The target is a DUF2218 domain-containing protein from Actinomycetes.

Target sequence: MESRSQITTERSARYVKQLCEHLGRRIEAEWDQGGGRLTFAFGTCELQATPGALTLHARAGDEESLARIEDVVGRHLERFGGRDELVVTWQRDGQSAGP

Starting nanobody, numbered sequentially along the chain: QVQLVESGGGPVEAGGSLRLSCAASGRTFSTYSMAWFRQAPGKEREFLSVLMRGGDNPSIADSVKGRFTMSRDPAKITVYLQMNGLKPEDTAVYYCAARKPRRAVYGRSPENYDDWGQGTQVTVSS

Folding the sequences together gives this model.
Amino acid sequence: MESRSQITTERSARYVKQLCEHLGRRIEAEWDQGGGRLTFAFGTCELQATPGALTLHARAGDEESLARIEDVVGRHLERFGGRDELVVTWQRDGQSAGP
Amino acid sequence: QVQLVESGGGPVEAGGSLRLSCAASGRTFSTYSMAWFRQAPGKEREFLSVLMRGGDNPSIADSVKGRFTMSRDPAKITVYLQMNGLKPEDTAVYYCAARKPRRAVYGRSPENYDDWGQGTQVTVSS
Repeated sequence: MESRSQITTERSARYVKQLCEHLGRRIEAEWDQGGGRLTFAFGTCELQATPGALTLHARAGDEESLARIEDVVGRHLERFGGRDELVVTWQRDGQSAGP
Repeated sequence: QVQLVESGGGPVEAGGSLRLSCAASGRTFSTYSMAWFRQAPGKEREFLSVLMRGGDNPSIADSVKGRFTMSRDPAKITVYLQMNGLKPEDTAVYYCAARKPRRAVYGRSPENYDDWGQGTQVTVSS
């Protein structure tokens, strides 16, 4: 199951670093100027930093795990981007439509 | 540890292309982040690209963006660096490097990589 978010910001690389350093105290986290990757026990979140945008791509084996990643990543980014009034909105992929 | 062997280097004319390969002994690229670096004579080692563990999207240095691409063969334990539009300034020893997953790591610093190949020479003539 997958979920995506795109956030308009001029500080995308800064937020990637901040998120990966913070969560990387507890989980595997790797980053650079172009993006990052967070590895949870229950799924993953990739980050891409481009001019003007931060793109998030969460993956998990089930809906509960996916929702947990969305919540953790989204809450932390919104806290870090408080002065930018960041809002993280997730779009679930149609992959769950079944056969 | 993983043992890495680069190949595919050699002389090439400006404007030409090369594809470098990096093969691992064993089974374990799936558990490593894999990167390419280069070092020109008298210069420090320069980051080129990385595929983070389990990821599909390489991060590529701005200096080579649009000319170099990195890929992984899912059927083999090999990563590639495709180099197009080569310039004399690209002359260097090219290194493959591997890093185990760990908490909070910056992926472009050579000191964060534990396993290195011997390097392969690329020489671009004008």

Nothing here was measured: the structures are models, and every effect on binding is a computational judgement of the predicted interface.

The first candidate, S33N+G55Y+G107K, was predicted to bind far worse than the starting nanobody. Binder S33 had hydrogen-bonded to target E30, G55 had grazed target R37 and E46, and G107 had paired backbones with target W31. All three small residues grew, so crowding is plausible, but no reliable pose emerged to show where.

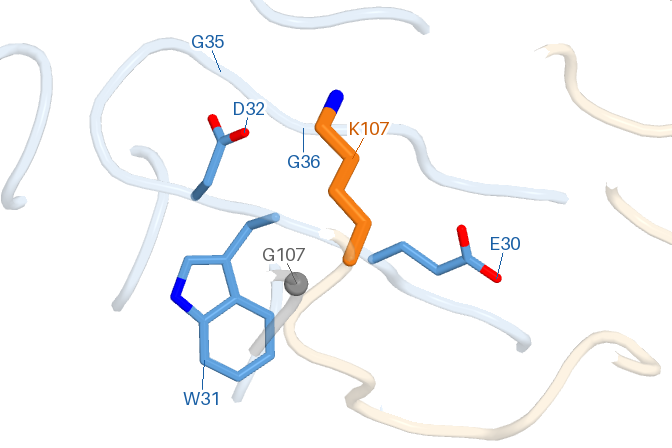
G107K near target E30, W31 and D32, with the old side chain in gray, the new one in orange and target residues in blue. The close-ups each come from a single predicted structure, whose polar contacts are dashed; the text follows the consensus of the predictions, so the two can differ.

S33K+D56H was also predicted to be very harmful. Lysine might seem a natural partner for target E30, but it reaches much farther than the serine that bonded there. Binder D56 had only brushed target E46 and R59. The complex could not be modelled with confidence, leaving the cause open.

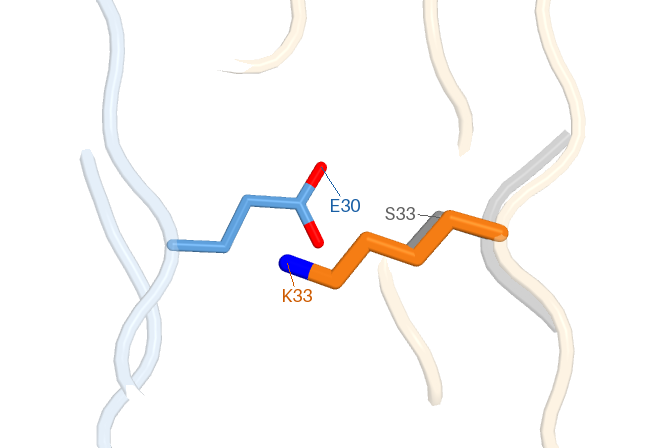
S33K beside target E30, with the variant laid onto the earlier design's pose.

G107A+S109D was predicted to be helpful and became the working design. In the binder's CDR3 loop, A107 kept the backbone hydrogen bond to target W31 and added packing against E30. Position 109 made no lasting contact as either serine or aspartate. The new methyl group is the visible explanation, though neither substitution was tested alone.

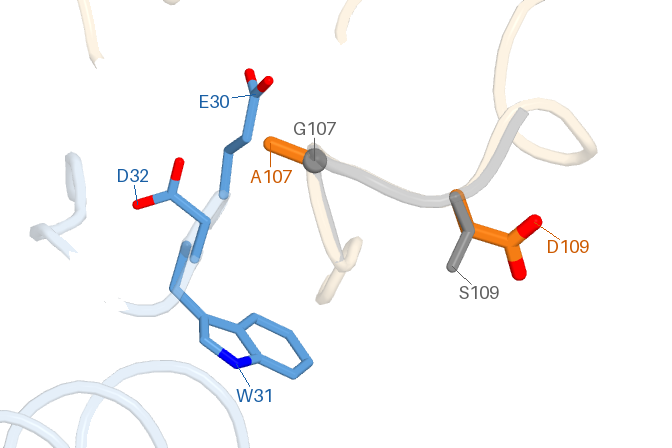
G107A+S109D with target E30, W31 and D32.

N57Y+R102K+R108T brought a large predicted loss. Binder Y57 found new contacts with target E46, Q48 and H57, while K102 stayed as marginal as the arginine before it. But T108 gave up the salt bridge to target D32 and the hydrogen bond to Q33, and neighbouring binder Y106 lost Q33 too. The new contacts apparently could not make up for that loosened grip.

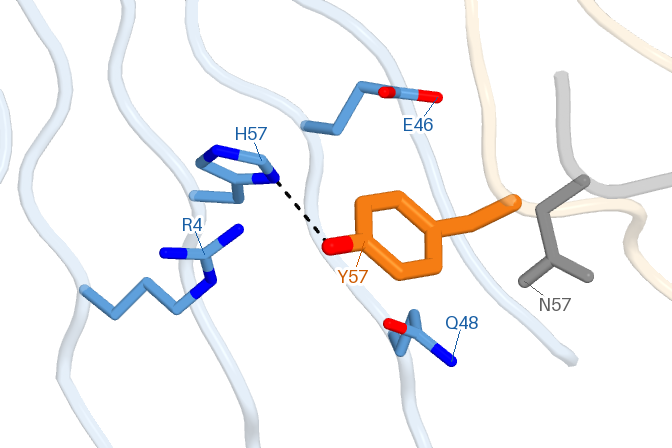
N57Y among target R4, E46, Q48 and H57.

Predicted binding was much weaker with S33L+V105E, which had no dependable pose. Leucine cannot reproduce the serine's hydrogen bond to target E30. Binder V105 had packed on that same glutamate while pairing backbones with target A29 and W31, so a negative charge there may be repelled.

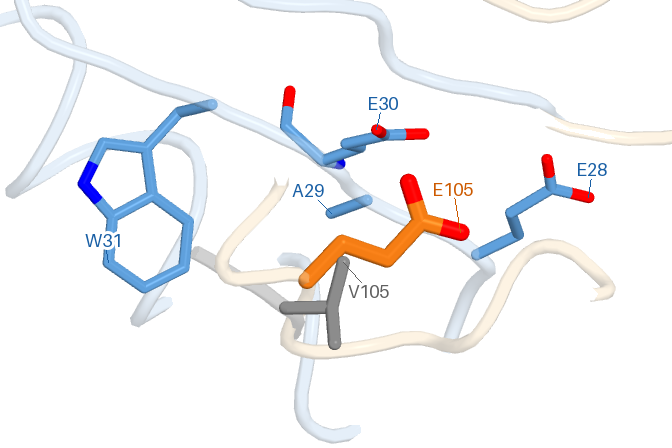
V105E overlaid on the earlier design's pose, beside target residues E28 to W31.

N57D+R99E+R108N was expected to reduce affinity sharply. Binder N57 had been peripheral, but R99 and R108 had formed salt bridges with target E30 and D32. Removing those positive charges and adding acids probably suits this acidic strand poorly, although the model was too uncertain to show new contacts.

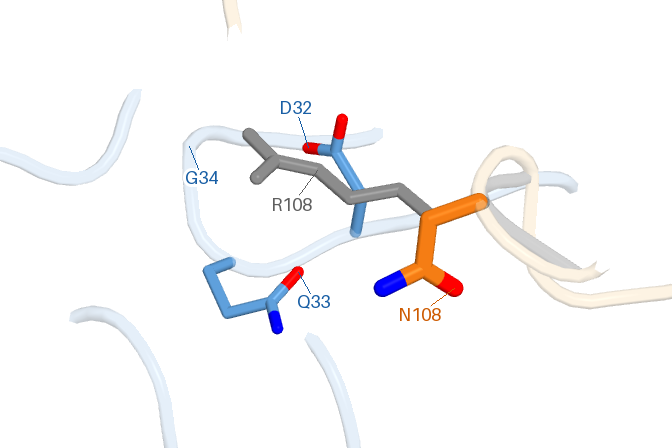
R108N overlaid on the earlier design's pose, near target D32, Q33 and G34.

S33D+V50Q was likewise predicted to bind far worse, with no convincing placement. Aspartate put a negative charge where serine had bonded to target E30, a likely mismatch. Glutamine lengthened a binder residue that had only skimmed E30 and D32.

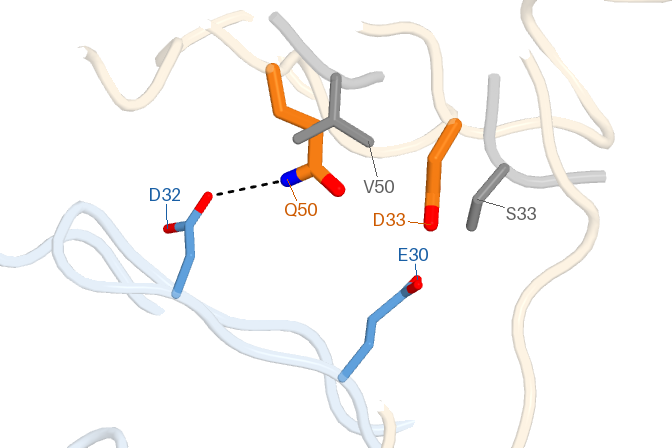
S33D+V50Q with target E30 and D32.

R53G gave a predicted gain and was carried forward. This CDR2 substitution removed a salt bridge to target E28 and a backbone hydrogen bond to R37, while adjacent binder M52 picked up packing on target D32. Glycine may have let the loop settle differently, but the contacts do not clearly explain the gain.

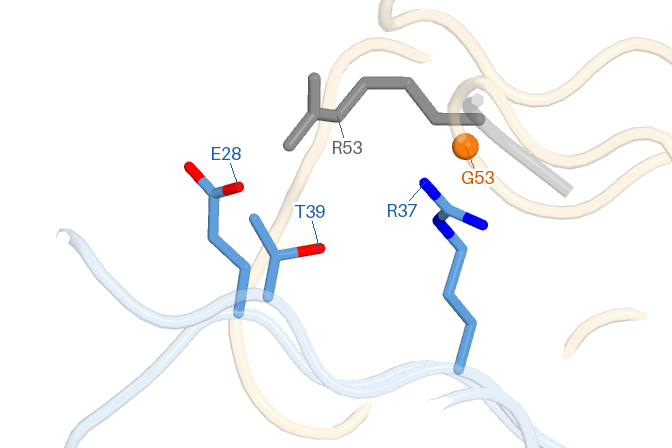
R53G near target E28, R37 and T39.

N57D+R103F+Y113R was predicted to be very harmful and could not be placed reliably. Binder R103 had hydrogen-bonded to the backbone of target R25 and R26 at the end of a helix, which a phenylalanine side chain cannot do. The other two positions had made only glancing contact, though their new charges could also matter.

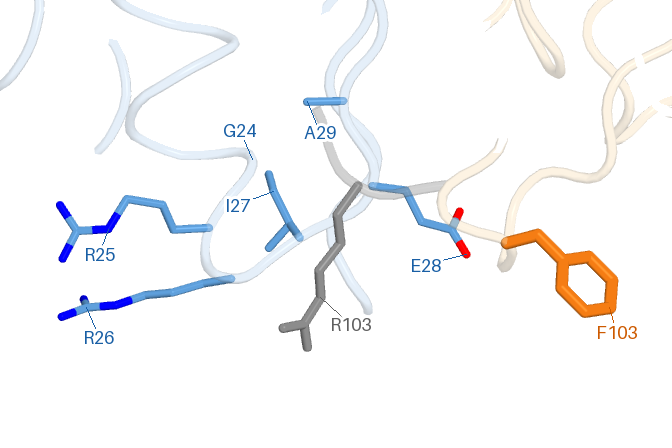
R103F laid onto the earlier design's pose, alongside target residues G24 to A29.

A104P alone caused a large predicted loss. Proline still packed on target G24, but the backbone hydrogen bond to A29 disappeared, and binder R103 lost its hold on target R25. Proline has no backbone NH to donate and restricts the chain's shape, which probably spoils the pairing with the target's strand.

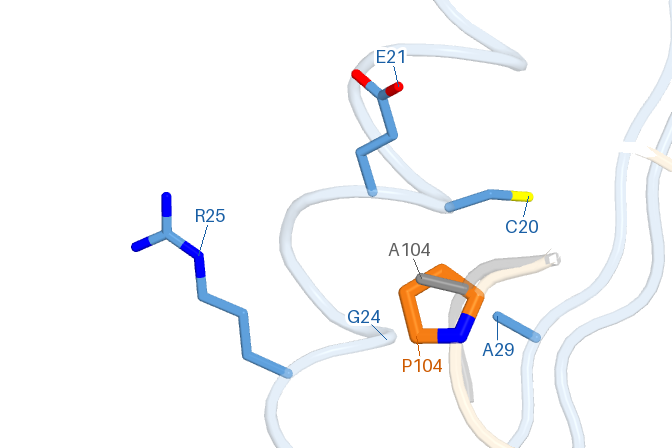
A104P near target E21, G24, R25 and A29.

G53R+V105F+Y106R was expected to reduce affinity greatly. It restored the original arginine while altering the middle of CDR3, where V105 had lain against target E30 and Y106 had packed along W31, D32 and Q33, hydrogen-bonding to the last. Extra bulk at 105 or the missing ring at 106 could be responsible, but no trustworthy pose was available to tell.

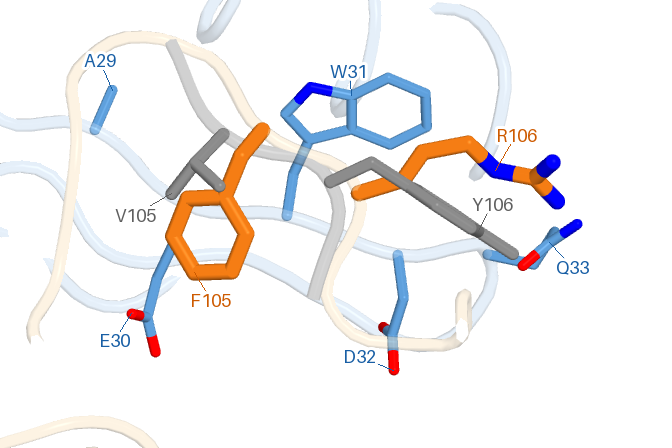
V105F+Y106R beside target residues A29 to Q33.

With G54S+G55N+Y113H, predicted binding was far weaker. Binder S54 gained a hydrogen bond to target R37 and N55 packed on E46, while H113 lost the tyrosine's faint touch on E30. These modest changes do not account for so large a drop.

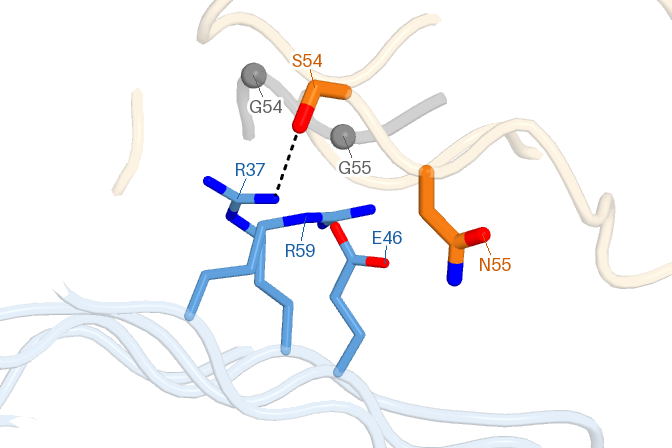
G54S+G55N with target R37, E46 and R59.

S33G+G55E was predicted to bind much worse. Binder E55 formed a salt bridge with target R37 but also sat close to the like-charged E46. Glycine at 33 lost the hydrogen bond to target E30, and binder A107 stopped packing there. Although the backbone of binder G53 now reached E30, the trade appears to have been poor.

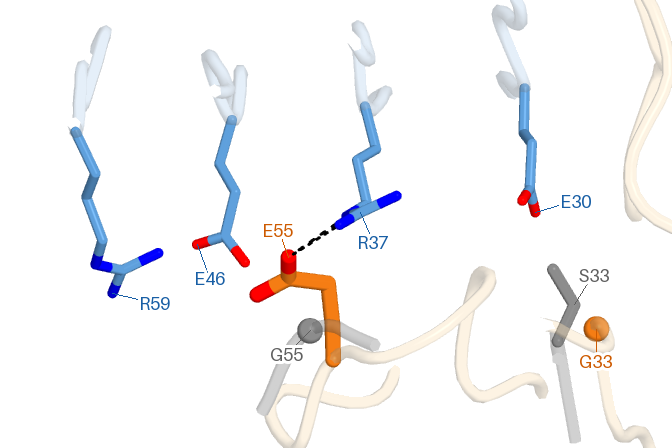
S33G+G55E with target E30, R37, E46 and R59.

G53S+G54L was predicted to be harmful. Binder S53 packed on target R37, but M52 lost its own contact with that residue, and L54 found no steady partner. The leucine may have constrained the loop while offering nothing in return.

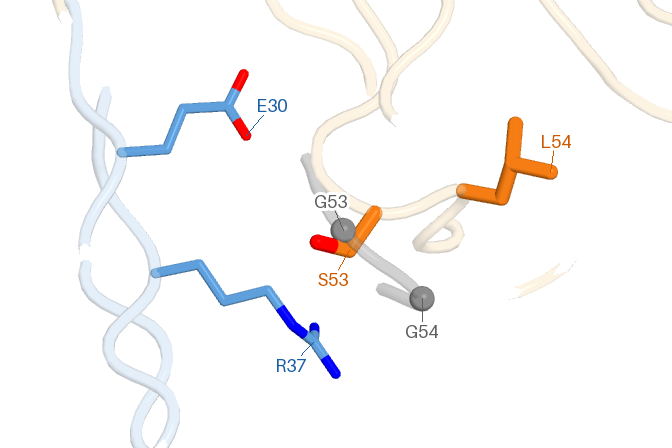
G53S+G54L near target E30 and R37.

G54S by itself was predicted to be harmless, scoring about level with the working design, and was not kept. Serine again hydrogen-bonded to target R37, with no evident benefit. This suggests that the earlier loss with G54S+G55N+Y113H involved the other substitutions.

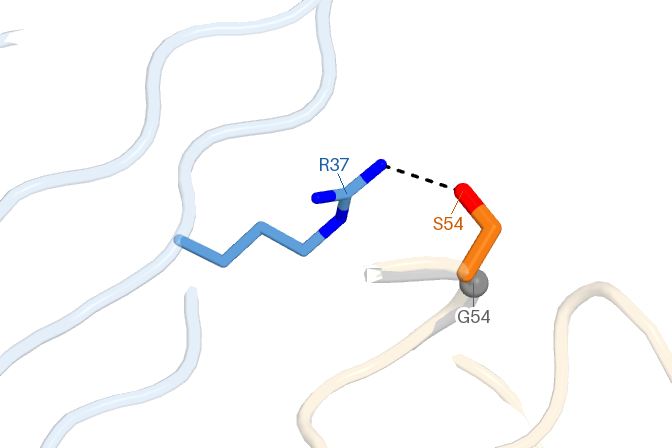
G54S beside target R37.

S59V+R103T+A104L produced a large predicted loss. Binder V59 traded a hydrogen bond to target D32 for packing on D32, G34 and G35. T103 no longer held target R25 and R26, and L104 packed on E21 instead of G24. Backbone bonds from binder positions 102 and 104 to target A29 vanished, suggesting that this stretch of CDR3 had been displaced.

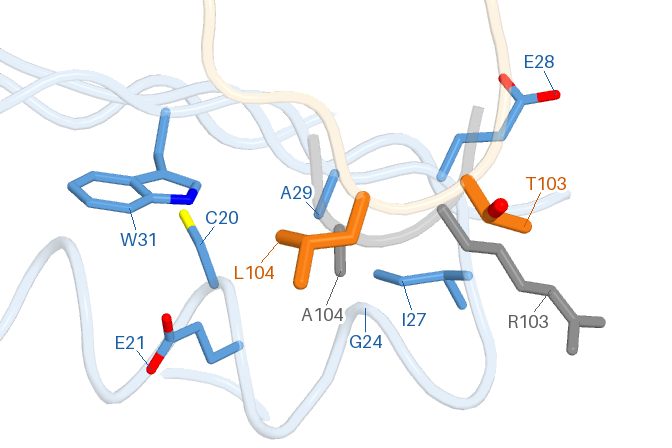
R103T+A104L near target E21, G24, E28 and A29.

M52N+R102H+R108H was predicted to be very harmful, leaving the binding pose uncertain. Binder M52 had spread across target E30, W31, D32, G36 and R37, a patch that a short, polar asparagine would probably cover poorly. Binder R102 had bonded to target A29 through its backbone, and a mostly neutral histidine is an unlikely replacement for R108's salt bridge to D32.

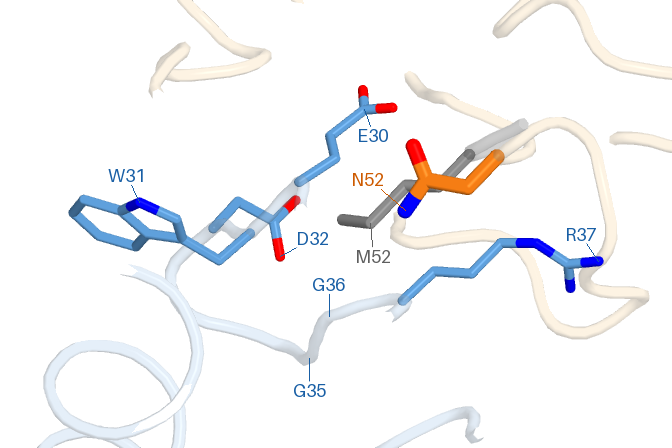
M52N laid onto the earlier design's pose, near target E30, W31, D32, G36 and R37.

S59Y was expected to reduce affinity. The tyrosine packed on target G34 and G35 and hydrogen-bonded to the backbone of G36 and L47, but gave up the serine's bond to D32. Valine had lost that bond too, so a short hydroxyl-bearing side chain may matter more here than extra coverage.

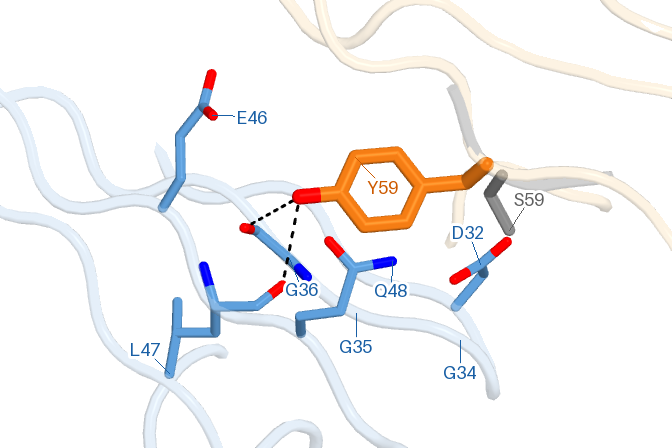
S59Y among target D32, G34, G35, G36 and L47.

M52F+G53R+R99Y was predicted to bind better and became the working design. Binder F52 covered much of methionine's patch, adding target G35 and leaving D32. R53 regained its links to target E28 and R37 and hydrogen-bonded to T39, despite R37's nearby positive charge. Y99 replaced the salt bridge to target E30 with a hydrogen bond and packing, while binder P101 moved onto E30 and A107 came off it. The rings may fit this surface well, but no one substitution can take the credit.

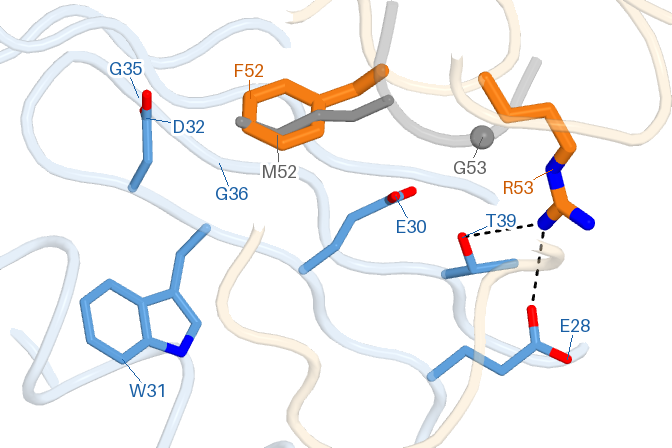
M52F+G53R near target E28, E30, W31, G35, G36 and T39.

That candidate was the best overall, with a confidently modelled interface and predicted binding far stronger than at the start. With position 53 back to arginine, it carried M52F+R99Y+G107A+S109D.

Final sequence: QVQLVESGGGPVEAGGSLRLSCAASGRTFSTYSMAWFRQAPGKEREFLSVLFRGGDNPSIADSVKGRFTMSRDPAKITVYLQMNGLKPEDTAVYYCAAYKPRRAVYARDPENYDDWGQGTQVTVSS

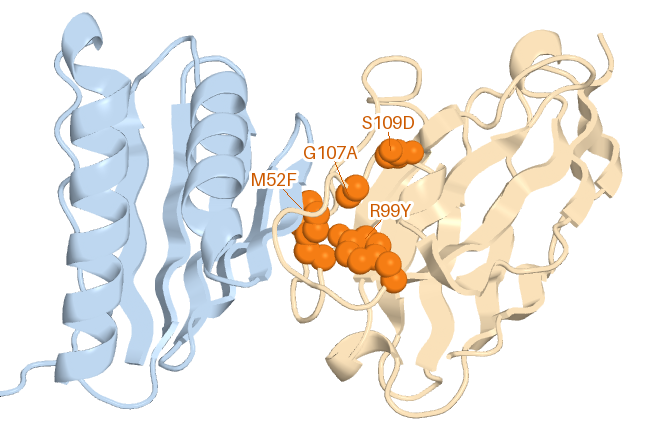
The final complex, with the target in pale blue, the binder in pale orange and side chains that differ from the start as orange spheres.

For this target, the predictions favor a CDR3 that pairs its backbone with the strand at A29 and W31, using binder positions 102, 104, 105 and 107. The best design kept side chains compact there, with alanine at 104 and 107 and valine at 105. On either side, binder R103 held the helix end at target R25 and R26, while Y106 and R108 held target D32 and Q33.

Around the target's acids, the models favor serines at binder 33 and 59, bonding to E30 and D32, and a partner for E30 at 99, where tyrosine could stand in for arginine. Position 52 appears to need a large hydrophobic side chain. Position 53 accepted glycine or arginine, depending on its company.

The predictions argue against proline at 104 and tyrosine at 59. Less certainly, since they came in combinations, they disfavor acids facing target E30, bulk at binder 55, and replacing S33, R103 or R108. New contacts toward target E46 never made up for losses along the central strand.